# Nanobody mutations at a helix and strand of a Dyella BON domain protein

The surface this nanobody covers on its target, a BON domain-containing protein from Dyella, consists of a helix, a neighbouring strand and a few loop residues. It mixes hydrophobic side chains with both acidic and basic ones. The structures and binding effects described here all come from computation rather than measurement, so they may be mistaken.

Target sequence: MRLRMMAGLAIWVAGQALAFQAAPAPTHQAASQIHSSADAQLQASVRRAIANDASLSDAGHRVVVIVSDSAVVLRGRVQDDAEKSRIDMLVRSVSGVKEVTDELDVKQ

Starting nanobody: DVQLVESGGGLVQPGGSLRLSCAASGFTFSSFDMGWFRQAPGKEREFIGAILASSGRTFYAVSVKGRFTISRDNSKNTLYLQMNSLRPEDTAVYYCAAARTPKDSSRGDFYWGQGTLVTVSS

A model of the two together, with the target as the first chain:
């Protein structure tokens, strides 16, 4: 059964009932997993750097981080140009970031 | 021909102090935000802090706040890092960086220095 569990696991554990529970997304997730392992780690590192910066505003902490192939896109609204610059620098400092596209907008 | 050259690294005892400099050339220094980063062997690069061109405001990583001070001298095109109360875990290669983000939201300029080694050890 343990071996069969692994096979049934191919259904449940592998299945996290992948087919049904996450089924609506599994094909995209599978493709993402092929390319995104390093990107997922990088995204986590970038998000951690932002989260750990206690000097950022609530808006700065809510910035959207999108990672693909070691390139980072930043989106969202921030308080002022200093905060935009701070987040830009923080993200560029994270190991593994090769490129940053800064699409942050300053609140009016 | 942008250059950022760090200096002032070396061996220092725990509890000691050290002042790093970053000499800049090849760009209008006063228009760039300037920052310090460090990387210990086998670890990710860590943001230390920065000083803004526009306001002179400084901000620091939690790990160094209260111990490190960033300043700049635009007349000498030089960025400084004063490090006090040094600990063995501050051992790293320290890098300066220069950043300018255009007003109109496109990609900005960003330059790295080559680094200077700081070793905190008895």
């Amino acid at each position: 059964m343990r071996l069969r569990m692994m096979a049934g696991l191919a259904i449940w554990v592998a299945g996290q009932a992948l087919a049904f529970q996450a089924a609506p997304a599994p094909t995209h997730q599978a493709a993402s997993q092929i390319h995104s392992s390093a990107d997922a780690q990088l995204q986590a590192s970038v998000r951690r750097a932002i989260a750990n910066d206690a000097s950022l505003s609530d808006a700065g902490h809510r910035v959207v981080v999108i990672v693909s192939d070691s390139a980072v896109v930043l989106r969202g609204r921030v308080q002022d140009d200093a905060e935009k610059s701070r987040i830009d620098m923080l993200v560029r400092s994270v190991s593994g970031v090769k490129e940053v596209t800064d699409e942050l907008d300053v609140k009016q | 021909d942008v250059q950022l050259v760090e200096s002032g690294g070396g061996l220092v005892q725990p509890g000691g102090s050290l002042r790093l400099s970053c000499a800049a050339s090849g760009f209008t220094f006063s228009s760039f935000d300037m920052g310090w980063f460090r990387q210990a062997p086998g670890k990710e690069r860590e943001f230390i802090g920065a000083i803004l061109a526009s306001s002179g405001r400084t901000f620091y990583a939690v790990s160094v706040k209260g111990r490190f001070t960033i300043s700049r001298d635009n007349s000498k095109n030089t960025l400084y890092l004063q490090m006090n109360s040094l600990r063995p875990e501050d051992t790293a290669v320290y890098y300066c960086a220069a950043a300018r983000t255009p007003k109109d939201s496109s990609r900005g300029d960003f330059y790295w220095g080559q680094g200077t080694l700081v070793t905190v050890s008895s």

Numbering runs sequentially along each chain and follows no antibody scheme. Target residues are always labelled as such, and all others belong to the nanobody. Each mutant is made from, and compared with, the best design so far, called the template.

## 1. R107L

R107 lies in CDR3, and its partners are unknown because the starting nanobody cannot be placed reliably on the target. Leucine is predicted to be tolerated, with no real gain or loss. The binding mode remains uncertain, and the starting design stays as the template.

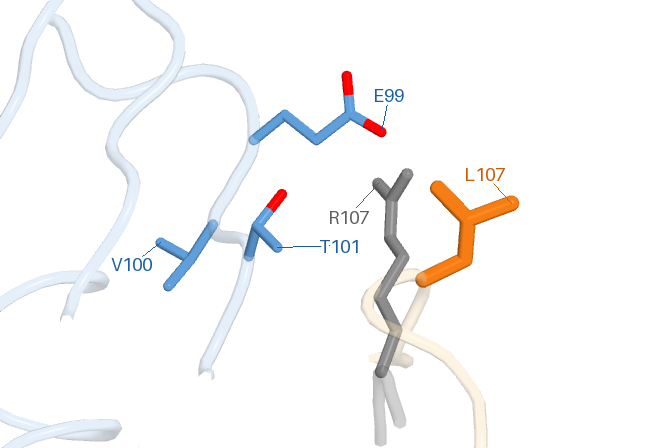
R107L near target E99, V100 and T101, with the old side chain in gray, the new one in orange and target residues in blue. Here and below, any dashes link polar atoms that lie close in one sampled model; the text follows the consensus of the predictions, so the two can differ.

## 2. A99E + F110D

Two acids replace CDR3 residues that have no assignable contacts. By the model, this mutant is less likely to bind, and it is dropped. It also lacks a dependable pose, so no contact explains the decline.

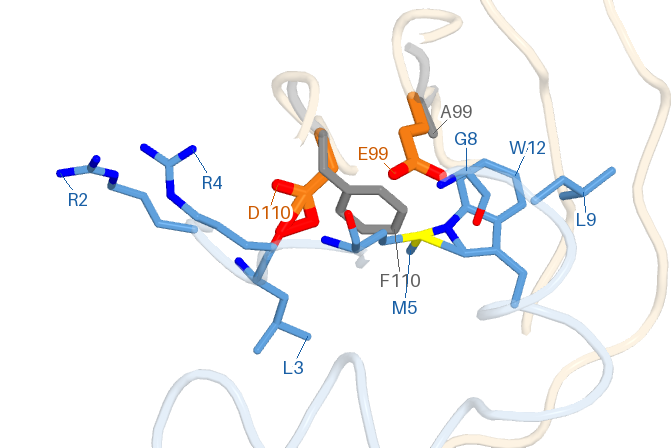
A99E + F110D near target R2, R4, M5 and W12, with the old binder laid onto the new pose.

## 3. A99L + D109I

This time the CDR3 alanine and an aspartate, neither with known partners, become larger hydrophobic residues. The pair is predicted to be highly advantageous and becomes the template.

A well-defined complex appears, with L99 resting against D88, M89 and R92 of the target helix. Leucine plausibly suits the methionine and the aliphatic parts of its charged neighbours. I109 has no consistent contact but could affect the loop's shape or charge, so the credit belongs to the pair.

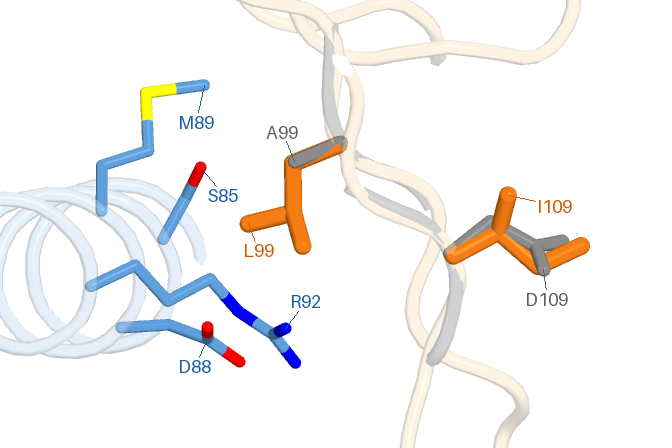
A99L + D109I beside target S85, D88, M89 and R92, with the old binder laid onto the new pose.

## 4. S106G

S106 in CDR3 only grazes target T101 and D102. With glycine, the modelled chance of binding is about the same, so the template keeps its serine. G106 forms a backbone-to-backbone hydrogen bond with target D102, and the nanobody's P102 settles against that residue too, but these contacts bring no net benefit here.

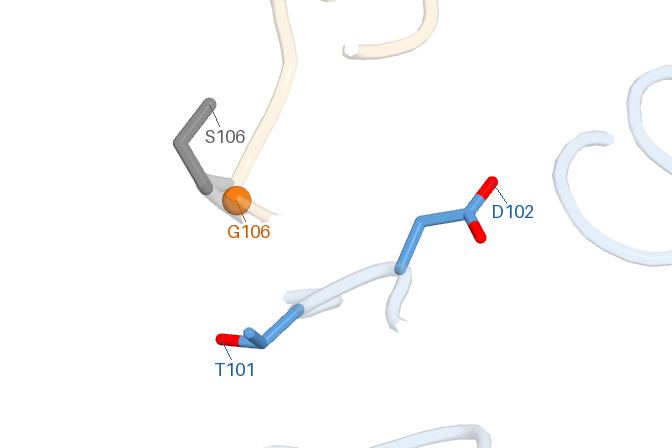
S106G beside target T101 and D102, with the old binder superimposed on the new pose.

## 5. M34E + F110R

M34 in CDR1 brushes target M89, while F110 in CDR3 lies against target M89 and R92. Charging both positions is predicted to be severely damaging, and the mutant has no reliable pose. Arginine may repel target R92, and glutamate may disturb a position that usually faces the nanobody's core. The two effects cannot be separated.

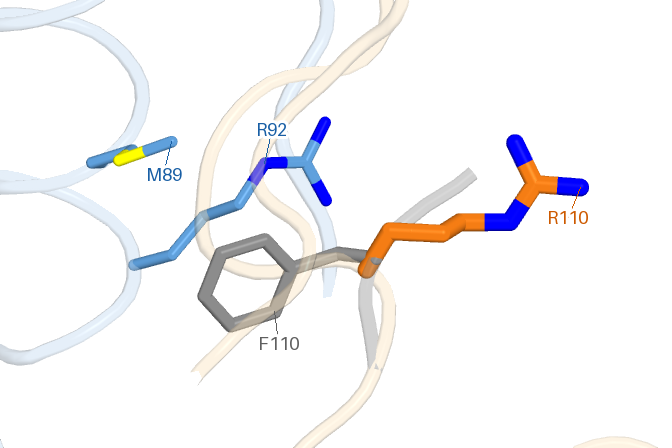
F110R near target M89 and R92, with the mutant laid onto the template's pose.

## 6. G35Q

G35, also in CDR1, makes marginal contact with target M89. Glutamine leaves the nanobody far less likely to bind, by the model. A defined binding mode is lost, possibly because there is no room for a long side chain so close to the target helix.

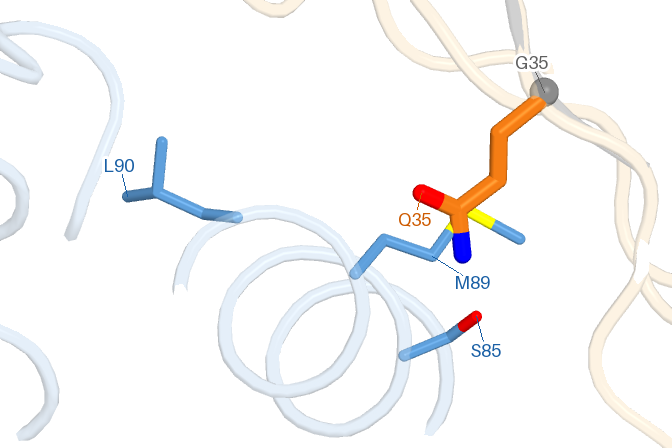
G35Q near target S85, M89 and L90, with the mutant laid onto the template's pose.

## 7. S106G + G108T

Both CDR3 residues touch the target only lightly, S106 at target T101 and D102, and G108 at target R92 and V100. The combination is predicted to be advantageous and is carried forward.

G106 again pairs with the backbone of target D102. T108 hydrogen-bonds to target D88 and R92, engages the backbone of target V100 through both its own backbone and its side chain, and leans on target D102. F59 and L99 also pick up target S85. Since S106G alone is neutral, threonine appears to make the difference, at least alongside G106, probably by bridging helix and strand.

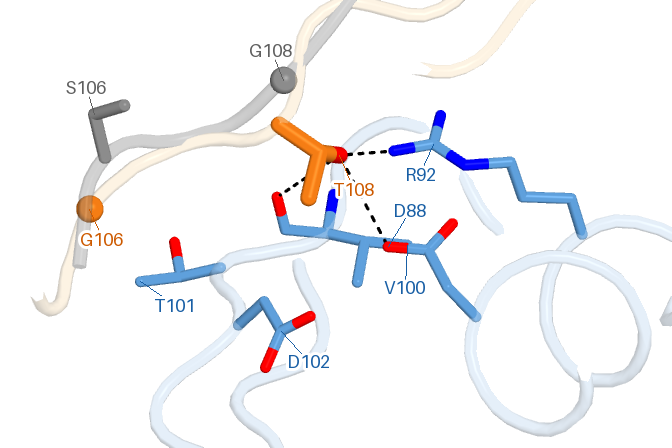
S106G + G108T with target D88, R92, V100, T101 and D102.

## 8. T108Q + F110M

T108 holds the hydrogen bonds to target D88, R92 and V100, and F110 rests on target R92. The model makes this mutant much less likely to bind and gives it no trustworthy placement. Glutamine may be too long to reproduce threonine's bonds, and methionine lacks phenylalanine's flat face. Either could be responsible.

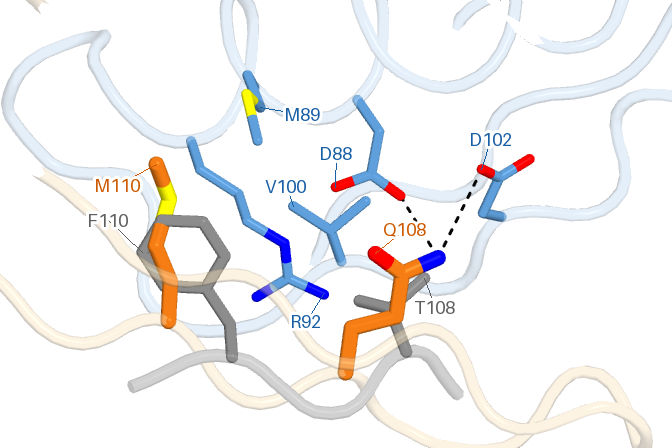
T108Q + F110M with target D88, M89, R92, V100 and D102.

## 9. S105Q + T108I

S105 in CDR3 sits against target E103, while T108 links the target's helix and strand. Replacing them is predicted to be strongly damaging.

Q105 finds no lasting partner. I108 contacts target T101 and D102 but makes none of threonine's hydrogen bonds. Isoleucine keeps the branched shape without the hydroxyl, which suggests that the hydroxyl matters, although S105Q may share the blame.

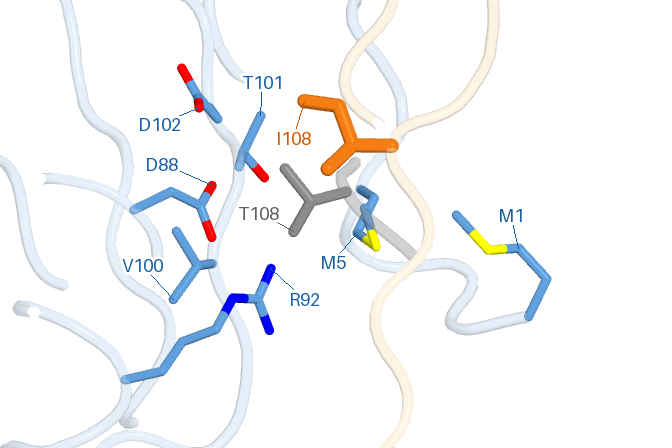
T108I with target residues including D88, R92, V100, T101 and D102.

## 10. L99M + F110W

L99 fits against target S85, D88 and M89, and F110 against target R92. Both stay hydrophobic in this mutant. By the model, binding becomes far less likely, and no clear pose survives. Shape therefore seems to matter as well as hydrophobicity, though it is unclear whether the flexible methionine or the bulky tryptophan costs more.

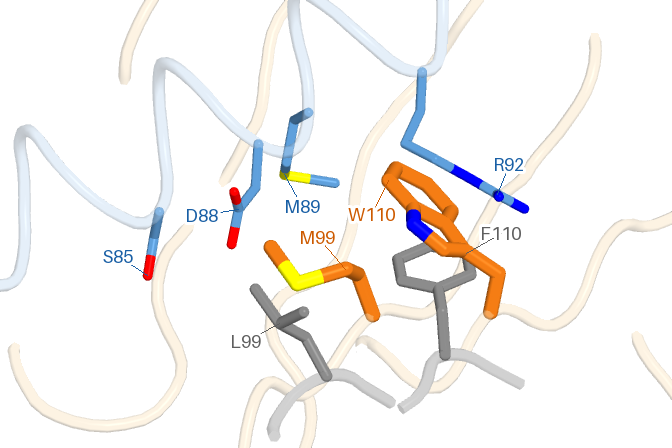
L99M + F110W with target S85, D88, M89 and R92.

## 11. D104K

D104 in CDR3 just reaches target D102. Reversing its charge is predicted to be advantageous, and K104 joins the template.

The backbones of K104 and P102 now hydrogen-bond to target K84, and T101 meets target D88. In exchange, A50 leaves target M89 and T108 loses its bond to target D88. The lysine forms no salt bridge, so the benefit may come from relieving repulsion near target D102 and E103 and letting the loop settle differently.

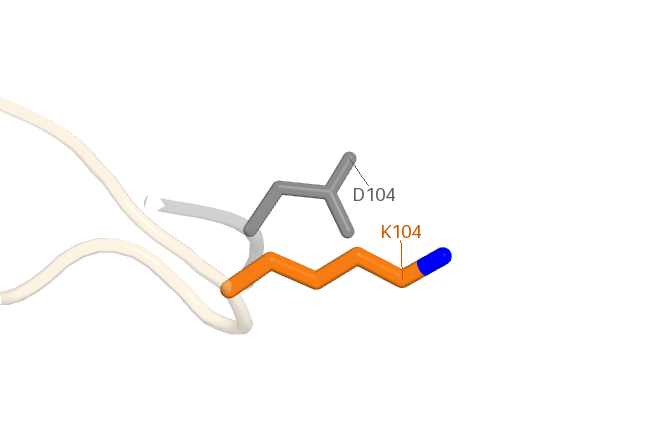
D104K, with no target residue close enough to be drawn.

## 12. F110P

The ring of F110 lies against target R92. Proline here is predicted to be very damaging. P110 still touches that arginine, but F47 loses target R86, L99 loses target S85, and T101 moves from target D88 to target K84 as T108 comes against target D88. Proline's constrained backbone and smaller surface probably alter how CDR3 sits on the helix.

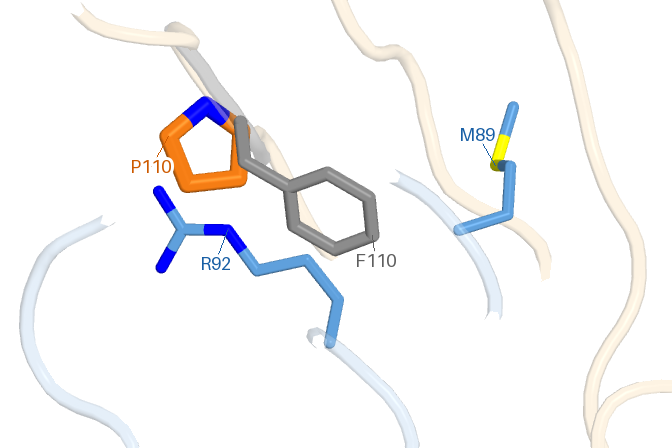
F110P beside target M89 and R92.

## 13. G106S

G106 pairs with the backbone of target D102, and this mutation restores the original serine. The mutant is less likely to bind, according to the model.

S106 loses the hydrogen bond and only skims target T101 and D102. Among other shifts, framework residue F47 leaves target R86 and L90, while A50 regains target M89. Glycine is neutral in mutant 4, so its flexibility seems to pay off only in the later loop, which carries T108 and K104.

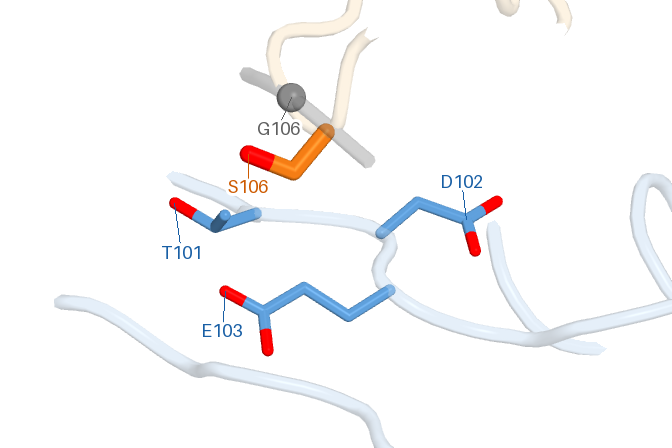
G106S beside target T101, D102 and E103.

## 14. P102Q + S105G

In CDR3, P102 rests on target D102 and bonds through its backbone to target K84, while S105 contacts target E103. The double mutation is predicted to be damaging. Q102 and G105 keep only glancing contact with target K84 and E103, respectively. Removing a proline while adding a glycine may make the loop too mobile.

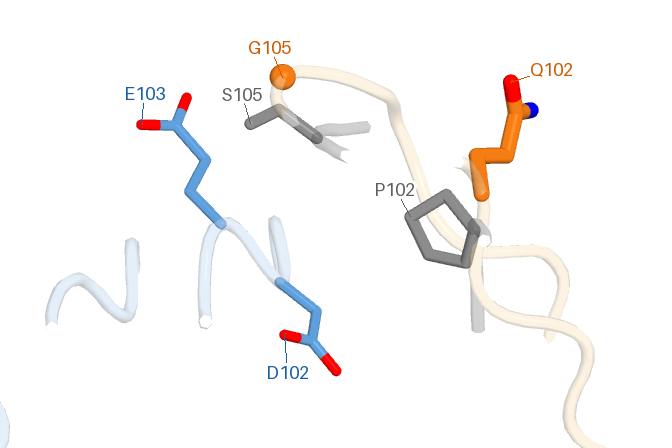
P102Q + S105G beside target D102 and E103.

## 15. F59W + G106D

F59 in CDR2 covers target A82, S85 and R86, and G106 bonds to the backbone of target D102. By the model, this pair makes binding much less likely.

W59 keeps target A82 and R86 but loses target S85. D106 has no stable contact, S105 leaves target E103, and T108 loses its bond to target R92. An aspartate beside the target's acids is a plausible cause, but the larger ring may contribute.

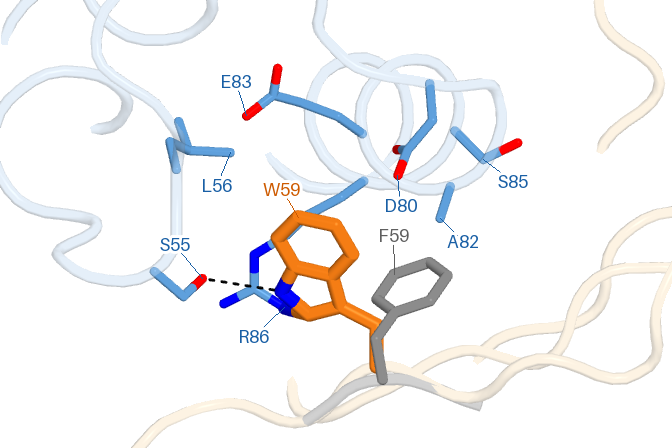
F59W with surrounding target residues, including A82, S85 and R86.

## 16. R107F

R107 has only faint contact with E99, V100 and T101 of the target strand. Phenylalanine is predicted to be severely damaging. F107 makes no persistent contact, and F47 comes away from target R86 and L90.

The local contacts do not explain so large an effect. Arginine may offer longer-range attraction to target E99 once the loop is docked, which could be why R107L is neutral in the poorly placed starting design.

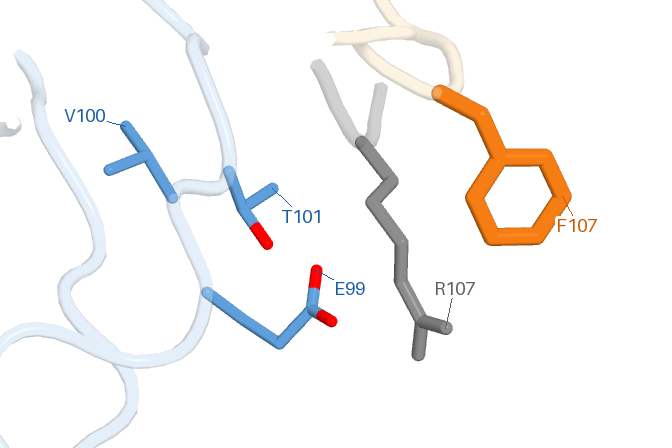
R107F near target E99, V100 and T101.

## 17. P102R + R107H

P102 engages target K84 and D102, while R107 skirts the target strand. This mutant is less likely to bind in the model, so the template stands. R102 loses the hydrogen bond and scarcely reaches target K84, and H107 has no regular partner. Lost proline rigidity or reduced positive charge at position 107 could each contribute.

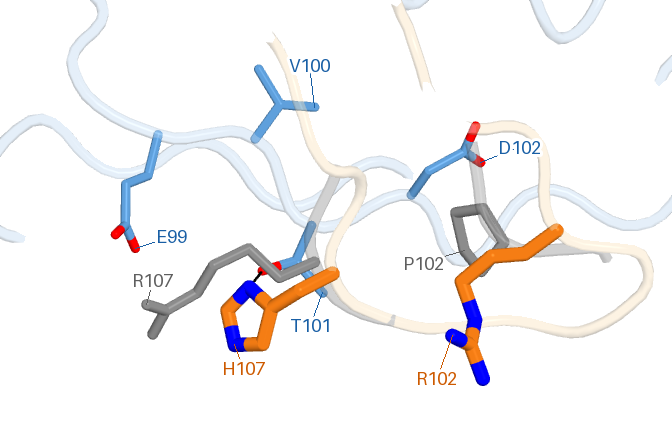
P102R + R107H near target E99, V100, T101 and D102.

## What this target wants from a binder

The best design is mutant 11, which carries A99L + D104K + S106G + G108T + D109I. By the model, it is far more likely to bind than the start, and its interface is predicted with confidence.

Final nanobody: DVQLVESGGGLVQPGGSLRLSCAASGFTFSSFDMGWFRQAPGKEREFIGAILASSGRTFYAVSVKGRFTISRDNSKNTLYLQMNSLRPEDTAVYYCAALRTPKKSGRTIFYWGQGTLVTVSS

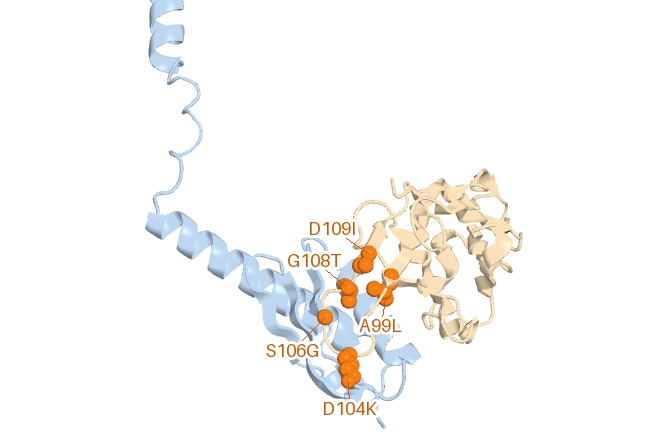
The whole final complex, with the target in pale blue, the nanobody in pale orange and the side chains that differ from the start as orange spheres.

On the helix, the predictions favor closely fitted hydrophobic side chains: leucine at position 99 against target S85, D88 and M89, and phenylalanines at 59 and 110 against target R86 and R92, respectively. Framework residues F37, F47 and W112 extend this cover, while D33, S54 and R57 make polar links to target S85, D81 and D80, respectively. Those six positions are not varied here.

Along the strand, the predictions favor backbone pairing, with glycine at 106 meeting target D102 and threonine at 108 joining target V100 to target R92. They also prefer a loop that keeps P102, S105 and R107, with lysine rather than aspartate at 104, so that its backbone reaches target K84.

The single mutants argue against glutamine at 35, phenylalanine at 107, proline at 110 and a return to serine at 106. The paired mutants suggest, less directly, avoiding charges at 34, 99 and 110, an acid at 106, larger rings at 59 and 110, and replacements for T108 that lack its hydroxyl.